Student: The target is a cold-shock protein from Ideonella sakaiensis: MTMPSDRLVANELQQGTVARLNPGAGFGYVRDAEGRHSYIFVIGRALKHSQARTLTVGKAVRFRVSGQGRVDELVVA

The starting binder is an antibody Fv, numbered sequentially along each chain: VH: QVQLVQSGAEVVKPGASVKVSCKASGYTFTKYGIHWVRQAPGQGLEWIGSIDAEFRFTNYAQKFQGRATLTVDTSISTAYMELSRLRSDDTAVYYCTRAPSDYDYDGPVWGKGTTVTVSS VL: DIVMTQTPLSLSVTPGQPASISCKSSQSVLLSYGNVSLSWYLQKPGQSPQSLIYKTSNRASGVPDRFSGSGSGTDFTLKISRVEAEDVGVYYCGQIYVLTLTFGSGTKVEIK

Predicted complex (target, then binder):
């Protein structure tokens, strides 16, 4: 295995960080561990509302990207 | 002061494409999204799509999916909207607008509009 | 797509009297993360739209305090406590959610 990209296993949670938050507009971005890609997540769909209040930019998270290129699960690491 | 300066009026033929620019100043361009909106003569406001300037995530109204393309050039703080396969009912004033952020006290800012006329 | 239903479509007001415009969205925006991102815009004759209210109730810079916004869930209201001649134009609501901007159909306000 020479490609350590989490995209090779589409349904696994990968590590990342919160890159930006726009809670008043209902979304944010996570960046993968390599810093190569960022993905949009929808608050209240990708993670529970109680967890959304604890997010800050730079927070460690684990996340999964759907086949449509957006986060479908986000968990605080 | 925050400004969005749009490119000048365009007259184009049916079937062609048009590319409208929106140059931002007075704020950190990459911290905001840009929305593109049009208004046909005598009609209301119609959202075309939006782009996040930092992450370049785009979202389009279904009507424009496949015809509209939104891009940014962060080196010159400029957003672009390209609309292809133009028809006479694409004649409108095209606006860019900056969406508010959670930390924005002044709300959205609008460009002055770019008139695009599709004429055979 | 979210649909914003705006009523009335037109409004003729005696100067100095109040006016109220309603905007209803087809889908509720989740409130667990703070203020709802609903905006109100005024387009005066021959001009580009300008912001009046953002995030439901915040007045944009330079907007007089006779304008106020309120609402939650799917139901939102713009109120003008005393309509003035300079307030004529078309008022639009717009909902911003996850890089989507959805407009109401507009309310034309005239002085009678």
């Amino acid at each position: 295995m020479t490609m350590p990209s989490d995209r090779l296993v589409a349904n696994e949670l990968q590590q990342g960080t919160v890159a930006r938050l726009n809670p008043g507009a209902g979304f944010g971005y996570v960046r993968d561990a390599e810093g190569r890609h960022s993905y949009i997540f929808v608050i209240g769909r990708a993670l529970k509302h109680s967890q959304a209040r604890t997010l800050t930019v730079g927070k460690a998270v684990r996340f999964r990207v759907s086949g449509q290129g957006r986060v479908d699960e986000l968990v605080v690491a | 002061q925050v400004q969005l300066v749009q490119s000048g009026a365009e007259v184009v033929k049916p079937g062609a494409s048009v590319k409208v620019s929106c140059k931002a100043s007075g704020y950190t361009f990459t911290k905001y999204g840009i929305h593109w909106v049009r208004q046909a003569p005598g009609q209301g406001l119609e959202w075309i799509g939006s782009i996040d300037a930092e992450f370049r995530f785009t979202n389009y109204a279904q009507k424009f999916q496949g015809r509209a393309t939104l891009t940014v050039d962060t080196s010159i703080s400029t957003a672009y909207m390209e609309l292809s396969r133009l028809r006479s009912d694409d004649t409108a004033v095209y606006y860019c607008t900056r969406a508010p952020s959670d930390y924005d006290y002044d709300g959205p800012v609008w460009g002055k509009g770019t008139t695009v006329t599709v004429s055979s | 797509d979210i649909v914003m239903t705006q009523t009335p479509l037109s409004l003729s007001v005696t100067p100095g009297q109040p006016a109220s415009i309603s905007c209803k969205s087809s889908q509720s925006v989740l409130l667990s993360y703070g203020n709802v991102s609903l905006s109100w815009y005024l387009q005066k004759p021959g001009q580009s739209p300008q912001s009046l209210i953002y995030k439901t109730s915040n007045r944009a810079s330079g907007v007089p305090d006779r304008f106020s916004g309120s609402g939650s869930g799917t139901d939102f209201t713009l109120k003008i406590s005393r309509v003035e001649a300079e307030d004529v134009g078309v008022y639009y609501c717009g909902q911003i959610y996850v890089l989507t901007l959805t407009f109401g159909s507009g309310t034309k306000v005239e002085i009678k």

Where do they meet?

Tutor: Every structure and binding effect here is a computational prediction, not a laboratory measurement. In CDR-H2, heavy-chain D52 and E54 form salt bridges with target R20, while F55 and F57 rest against target Y29. Heavy-chain D102 and light-chain CDR-L1 and CDR-L3 surround the target's P23–A25 loop and nearby F27. Each mutant is compared with the incumbent, the best design so far.

Student: Is binding preserved with heavy-chain K31Y+F57M and light-chain Y97M?

Tutor: No, predicted binding falls sharply, and no reliable pose emerges. Heavy-chain F57 loses the ring that lies against target Y29, I40 and R70, whereas the other replaced residues only graze the target. That makes F57M a suspect, without isolating it.

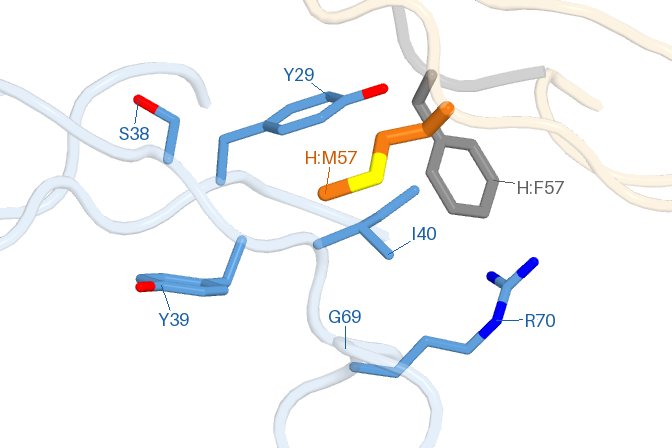
Heavy-chain F57M near target Y29, I40 and R70, with the old side chain gray, the new one orange and target residues blue. In every panel, a dashed line is a polar contact in that particular model; a bond that most other predictions lack is treated as absent in the text.

Student: How would light-chain S37D change engagement?

Tutor: Predicted engagement is about unchanged. The CDR-L1 serine hydrogen-bonds to the backbone of target G24, while aspartate merely brushes that residue, so the bond seems dispensable.

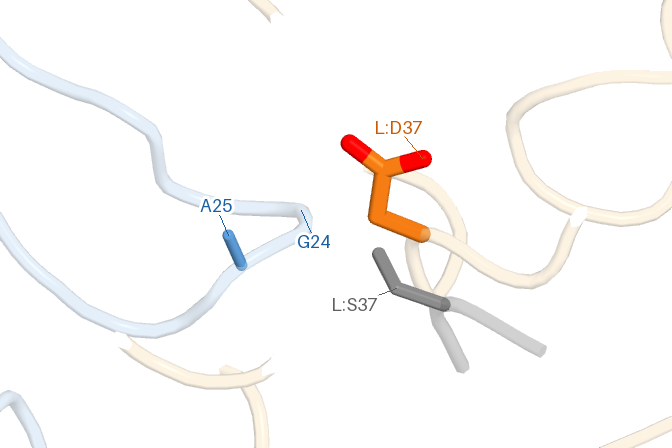
Light-chain S37D beside target G24 and A25.

Student: What is expected of heavy-chain F55G+D102E with light-chain Y33K?

Tutor: Binding is likely much impaired, with no trustworthy pose. Glycine removes the ring covering target A19, R20, Y29 and S38. Glutamate lengthens a side chain that hydrogen-bonds to target G24's backbone, and lysine puts a charge where tyrosine meets target P23 and I43. Any of these could contribute.

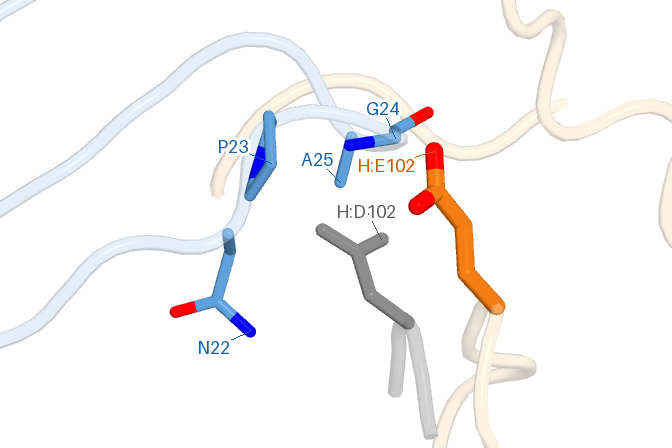
Heavy-chain D102E, overlaid on the earlier pose, near target N22, P23 and G24.

Student: Does heavy-chain F55W+S101Y with light-chain V98L weaken binding?

Tutor: Yes, greatly, in the prediction, and the pose is uncertain. Each side chain grows: heavy-chain F55 against target R20 and Y29, heavy-chain S101 near target N22, and light-chain V98 against target F27 and V42. Crowding is plausible, but I cannot say where.

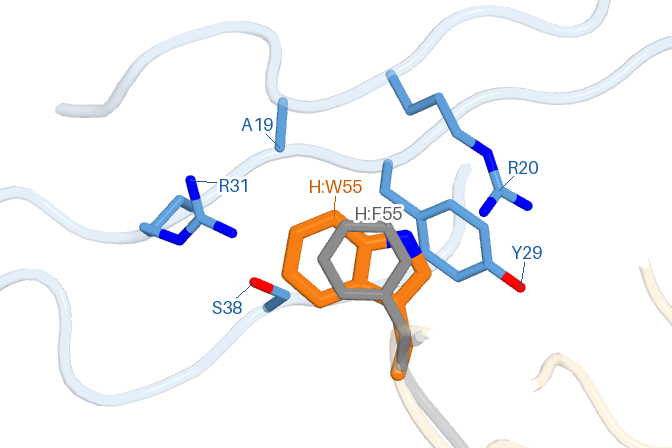
Heavy-chain F55W, overlaid on the earlier pose, near target R20, Y29 and S38.

Student: Does binding survive heavy-chain F57W with light-chain S32P+V98A?

Tutor: Yes, predicted binding is essentially preserved. Tryptophan keeps phenylalanine's partners and adds target Y39 and G69. Proline extends from target H49 to I43, A52 and R53. Alanine keeps the backbone hydrogen bond with target A25 but gives up valine's packing on target F27 and V42. Gains and losses may cancel, and the starting design remains the incumbent.

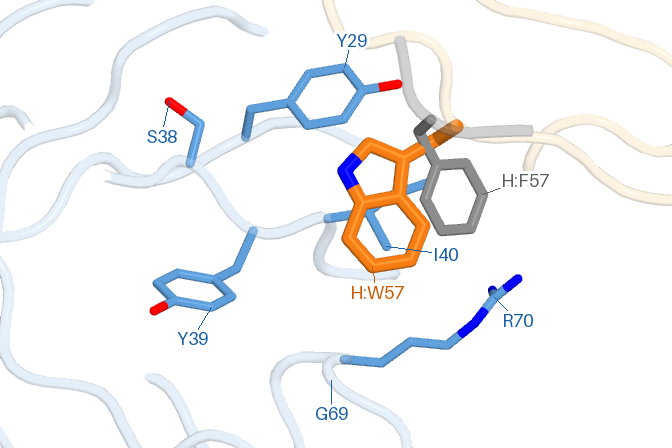
Heavy-chain F57W among target Y29, Y39, I40 and G69.

Student: What would heavy-chain F57L alone do to engagement?

Tutor: It weakens predicted engagement, leaving no dependable pose. Leucine is still hydrophobic, so I infer that the surface around target Y29 and I40 prefers a broad, flat ring. That also fits the tryptophan and methionine mutants.

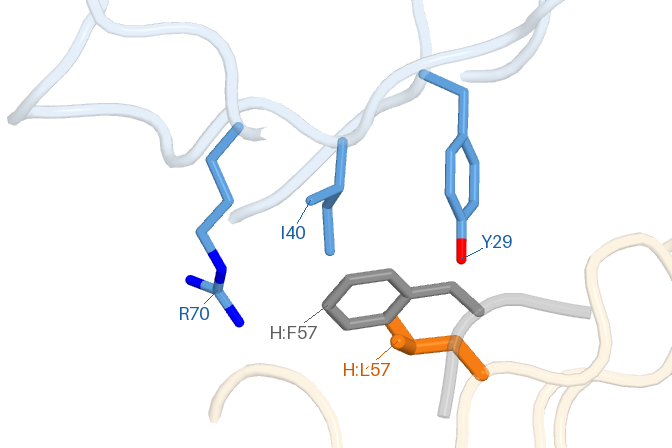
Heavy-chain F57L near target Y29, I40 and R70.

Student: What is the expected outcome of light-chain N35D?

Tutor: Binding is likely comparable to the incumbent's. Both side chains only skim target G24, so the new charge probably has little to act on. Light-chain L99 picks up packing on target I40 without evident benefit.

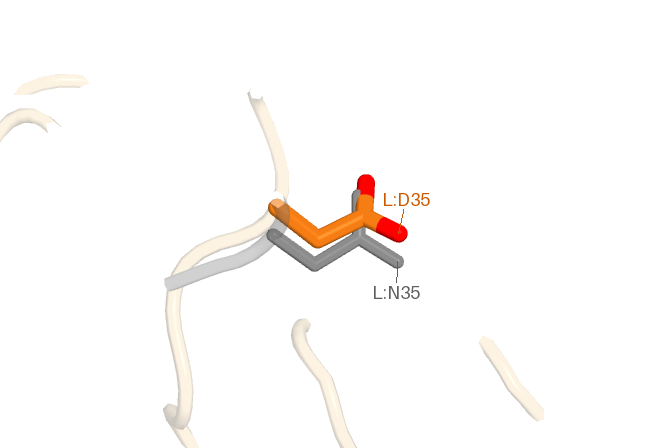
Close-up of light-chain N35D, with no target residue near enough to draw.

Student: Do heavy-chain F55L+S101N and light-chain Y97I weaken binding?

Tutor: Yes, predicted binding drops steeply, and the complex cannot be placed confidently. Heavy-chain S101 and light-chain Y97 make only glancing contacts, so losing the F55 ring against target R20 and Y29 is a plausible, unproven cause.

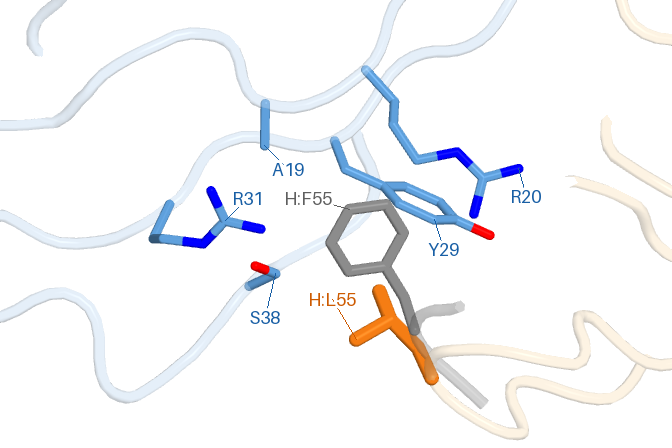
Heavy-chain F55L near target A19, R20, Y29 and S38.

Student: Is binding preserved with heavy-chain D52Q+F55V and light-chain L30M?

Tutor: No, it is predicted to be much reduced, without a settled pose. Heavy-chain D52 pairs with target R20 and hydrogen-bonds to target Y29; neutral glutamine cannot form that salt bridge. Valine removes the neighboring ring, while light-chain L30 hardly reaches target H49. Every mutant so far that replaces heavy-chain F55 fares badly, though always alongside other replacements.

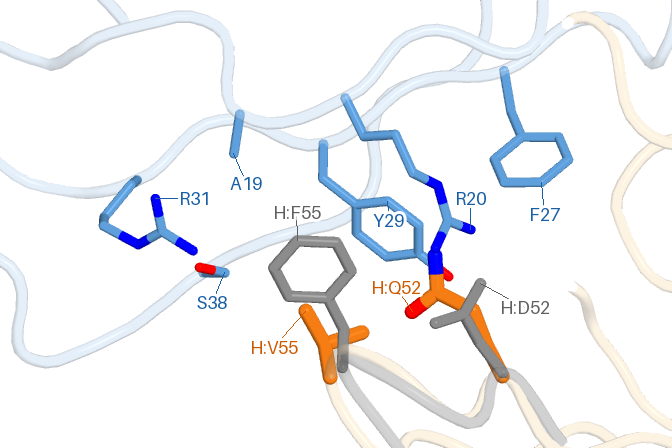
Heavy-chain D52Q+F55V, overlaid on the earlier pose, near target R20, F27 and Y29.

Student: How would light-chain Y33Q affect engagement?

Tutor: Modelled engagement stays about level. Tyrosine sits against target P23 and I43, while glutamine only brushes target P23, G24 and R53. Unlike the ring at heavy-chain 57, this one appears expendable.

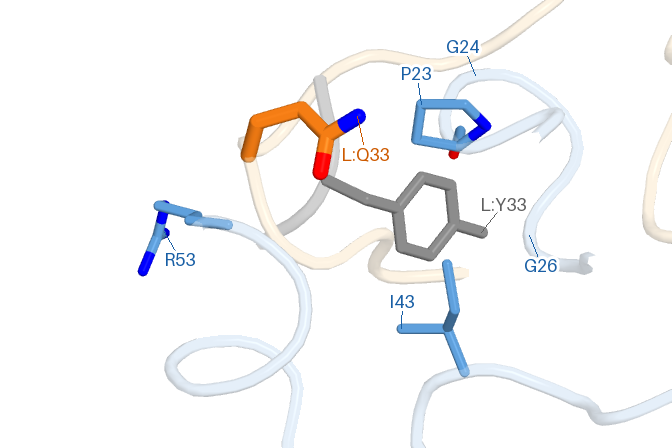
Light-chain Y33Q near target P23, G24, I43 and R53.

Student: What should I expect from heavy-chain Y103D with light-chain S32D+S37Q?

Tutor: Binding is likely improved, and this becomes the incumbent. Heavy-chain Y103 has no stable contact, whereas D103 makes a backbone hydrogen bond with target L21 and rests on target P23. Light-chain D32 stays against target H49 and adds a backbone hydrogen bond to target R53. The longer light-chain Q37 hydrogen-bonds to target N22, pairs backbones with G24 and lies along G24 and A25.

Elsewhere, heavy-chain E54 gains a salt bridge with target R31, while heavy-chain D102 loses its hold on target P23 and G24. A better polar fit around this loop may explain the gain, but no single replacement can be credited.

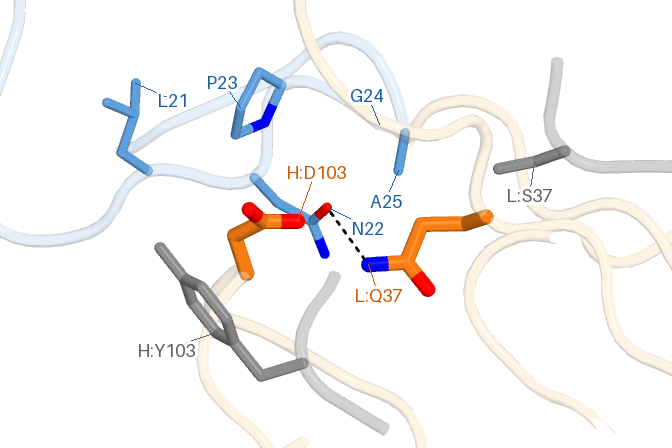
Light-chain S37Q and heavy-chain Y103D around target L21, N22, P23 and G24.

Student: Does heavy-chain F57Y weaken that incumbent's binding?

Tutor: No, predicted binding looks unaffected. Here phenylalanine only grazes target Y29 and I40. Tyrosine settles against both and hydrogen-bonds to target S38's backbone, yet that brings no clear advantage, so it is not kept.

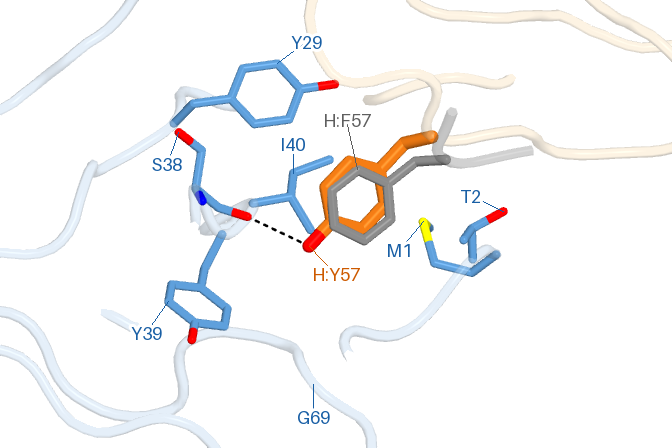
Heavy-chain F57Y near target Y29, S38 and I40.

Student: Is binding preserved with heavy-chain G33I and light-chain L31Y+I96M?

Tutor: It is preserved and improved in the prediction, so all three carry forward. Isoleucine brushes target F27, where glycine has no steady contact. Light-chain 31 shifts its light touch from target P23 and G24 to H49. Methionine turns a glancing contact with target A25 into real packing, while light-chain L99 loses target F27. The larger side chains may fill gaps, but these modest changes do not fully explain the gain.

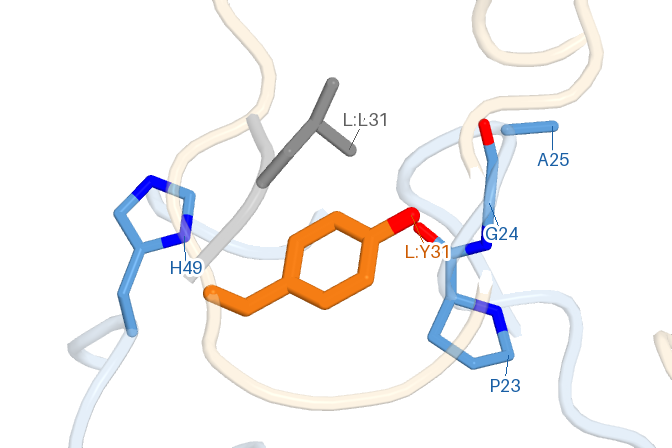
Light-chain L31Y near target P23, G24 and H49.

Student: How would heavy-chain F57Y change engagement in this background?

Tutor: It strengthens predicted engagement and joins the incumbent. Tyrosine keeps phenylalanine's packing on target Y29, Y39 and I40, adds the N-terminal M1, M3 and P4, and hydrogen-bonds to the backbone of target I40 and G69. Heavy-chain F55 and R56 also reach target R7 and P4, respectively, and heavy-chain I33 settles onto target F27. The same replacement is neutral in the previous background, so its value seems to depend on how its surroundings position the ring and hydroxyl.

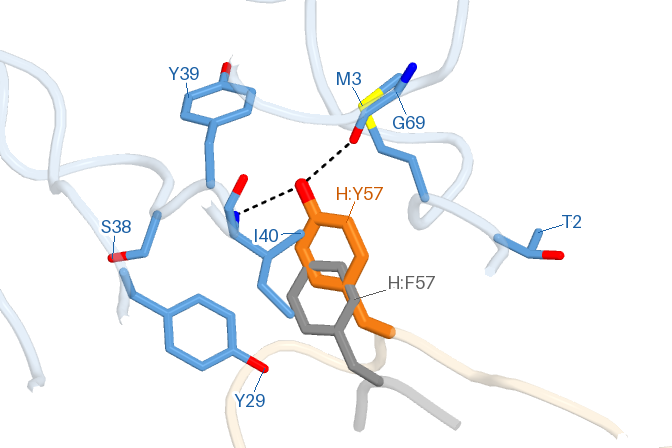
Heavy-chain F57Y among target M3, Y29, I40 and G69.

Student: What is the expected outcome of light-chain Q37Y?

Tutor: Binding is likely comparable, so glutamine stays. Tyrosine loses the contacts with target N22 but keeps the backbone pairing with target G24 and the packing on G24 and A25. The hydrogen bond to N22 therefore seems optional.

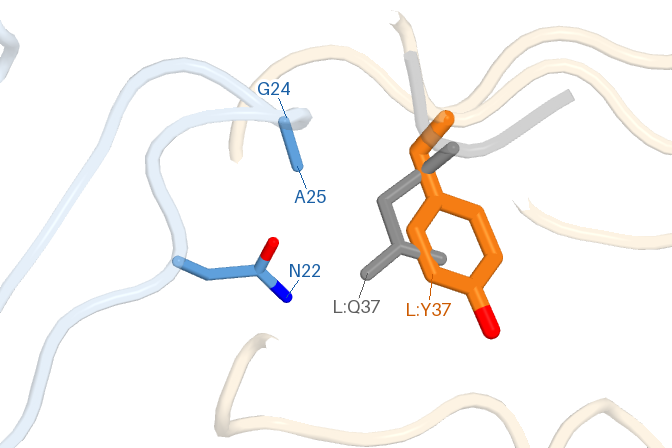
Light-chain Q37Y beside target N22, G24 and A25.

Student: Which design is best overall?

Tutor: The one carrying heavy-chain G33I+F57Y+Y103D and light-chain L31Y+S32D+S37Q+I96M. It has a confidently modelled interface and is predicted to bind far better than the start.

Its sequence is: VH: QVQLVQSGAEVVKPGASVKVSCKASGYTFTKYIIHWVRQAPGQGLEWIGSIDAEFRYTNYAQKFQGRATLTVDTSISTAYMELSRLRSDDTAVYYCTRAPSDDDYDGPVWGKGTTVTVSS VL: DIVMTQTPLSLSVTPGQPASISCKSSQSVLYDYGNVQLSWYLQKPGQSPQSLIYKTSNRASGVPDRFSGSGSGTDFTLKISRVEAEDVGVYYCGQMYVLTLTFGSGTKVEIK

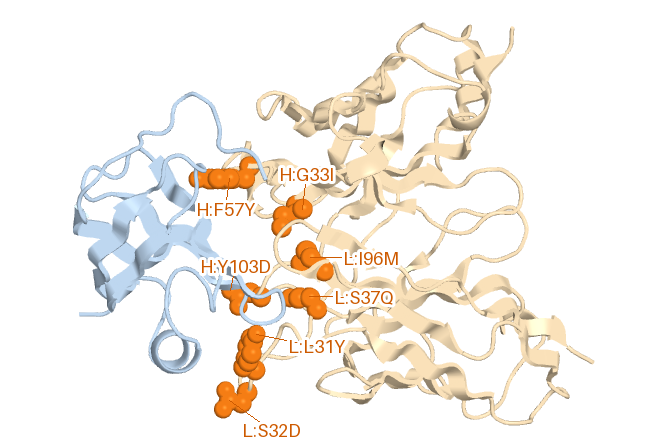
The final complex, with the target pale blue, the binder pale orange and side chains that differ from the start as orange spheres.

Student: What does this target want from a binder?

Tutor: The predictions most clearly favor an aromatic ring at heavy-chain 57 against target Y29 and I40, ideally tyrosine when it can reach the nearby backbone and N-terminus. They also favor keeping heavy-chain F55 and the acidic D52 and E54 around target R20, though none is tested alone.

Around target F27 and A25, the best design uses hydrophobic heavy-chain I33 and light-chain M96 and V98, the last also pairing with A25's backbone. Glutamine or tyrosine at light-chain 37 suits the target's G24 loop, and light-chain 33 and 35 tolerate the polar replacements tried. Heavy-chain D103 and light-chain Y31 and D32 arrive within successful combinations, so their individual worth is uncertain.

The predictions argue against an aliphatic side chain at heavy-chain 57 and, more tentatively, against replacing heavy-chain F55 or neutralizing D52. Extra contacts alone do not guarantee better predicted binding.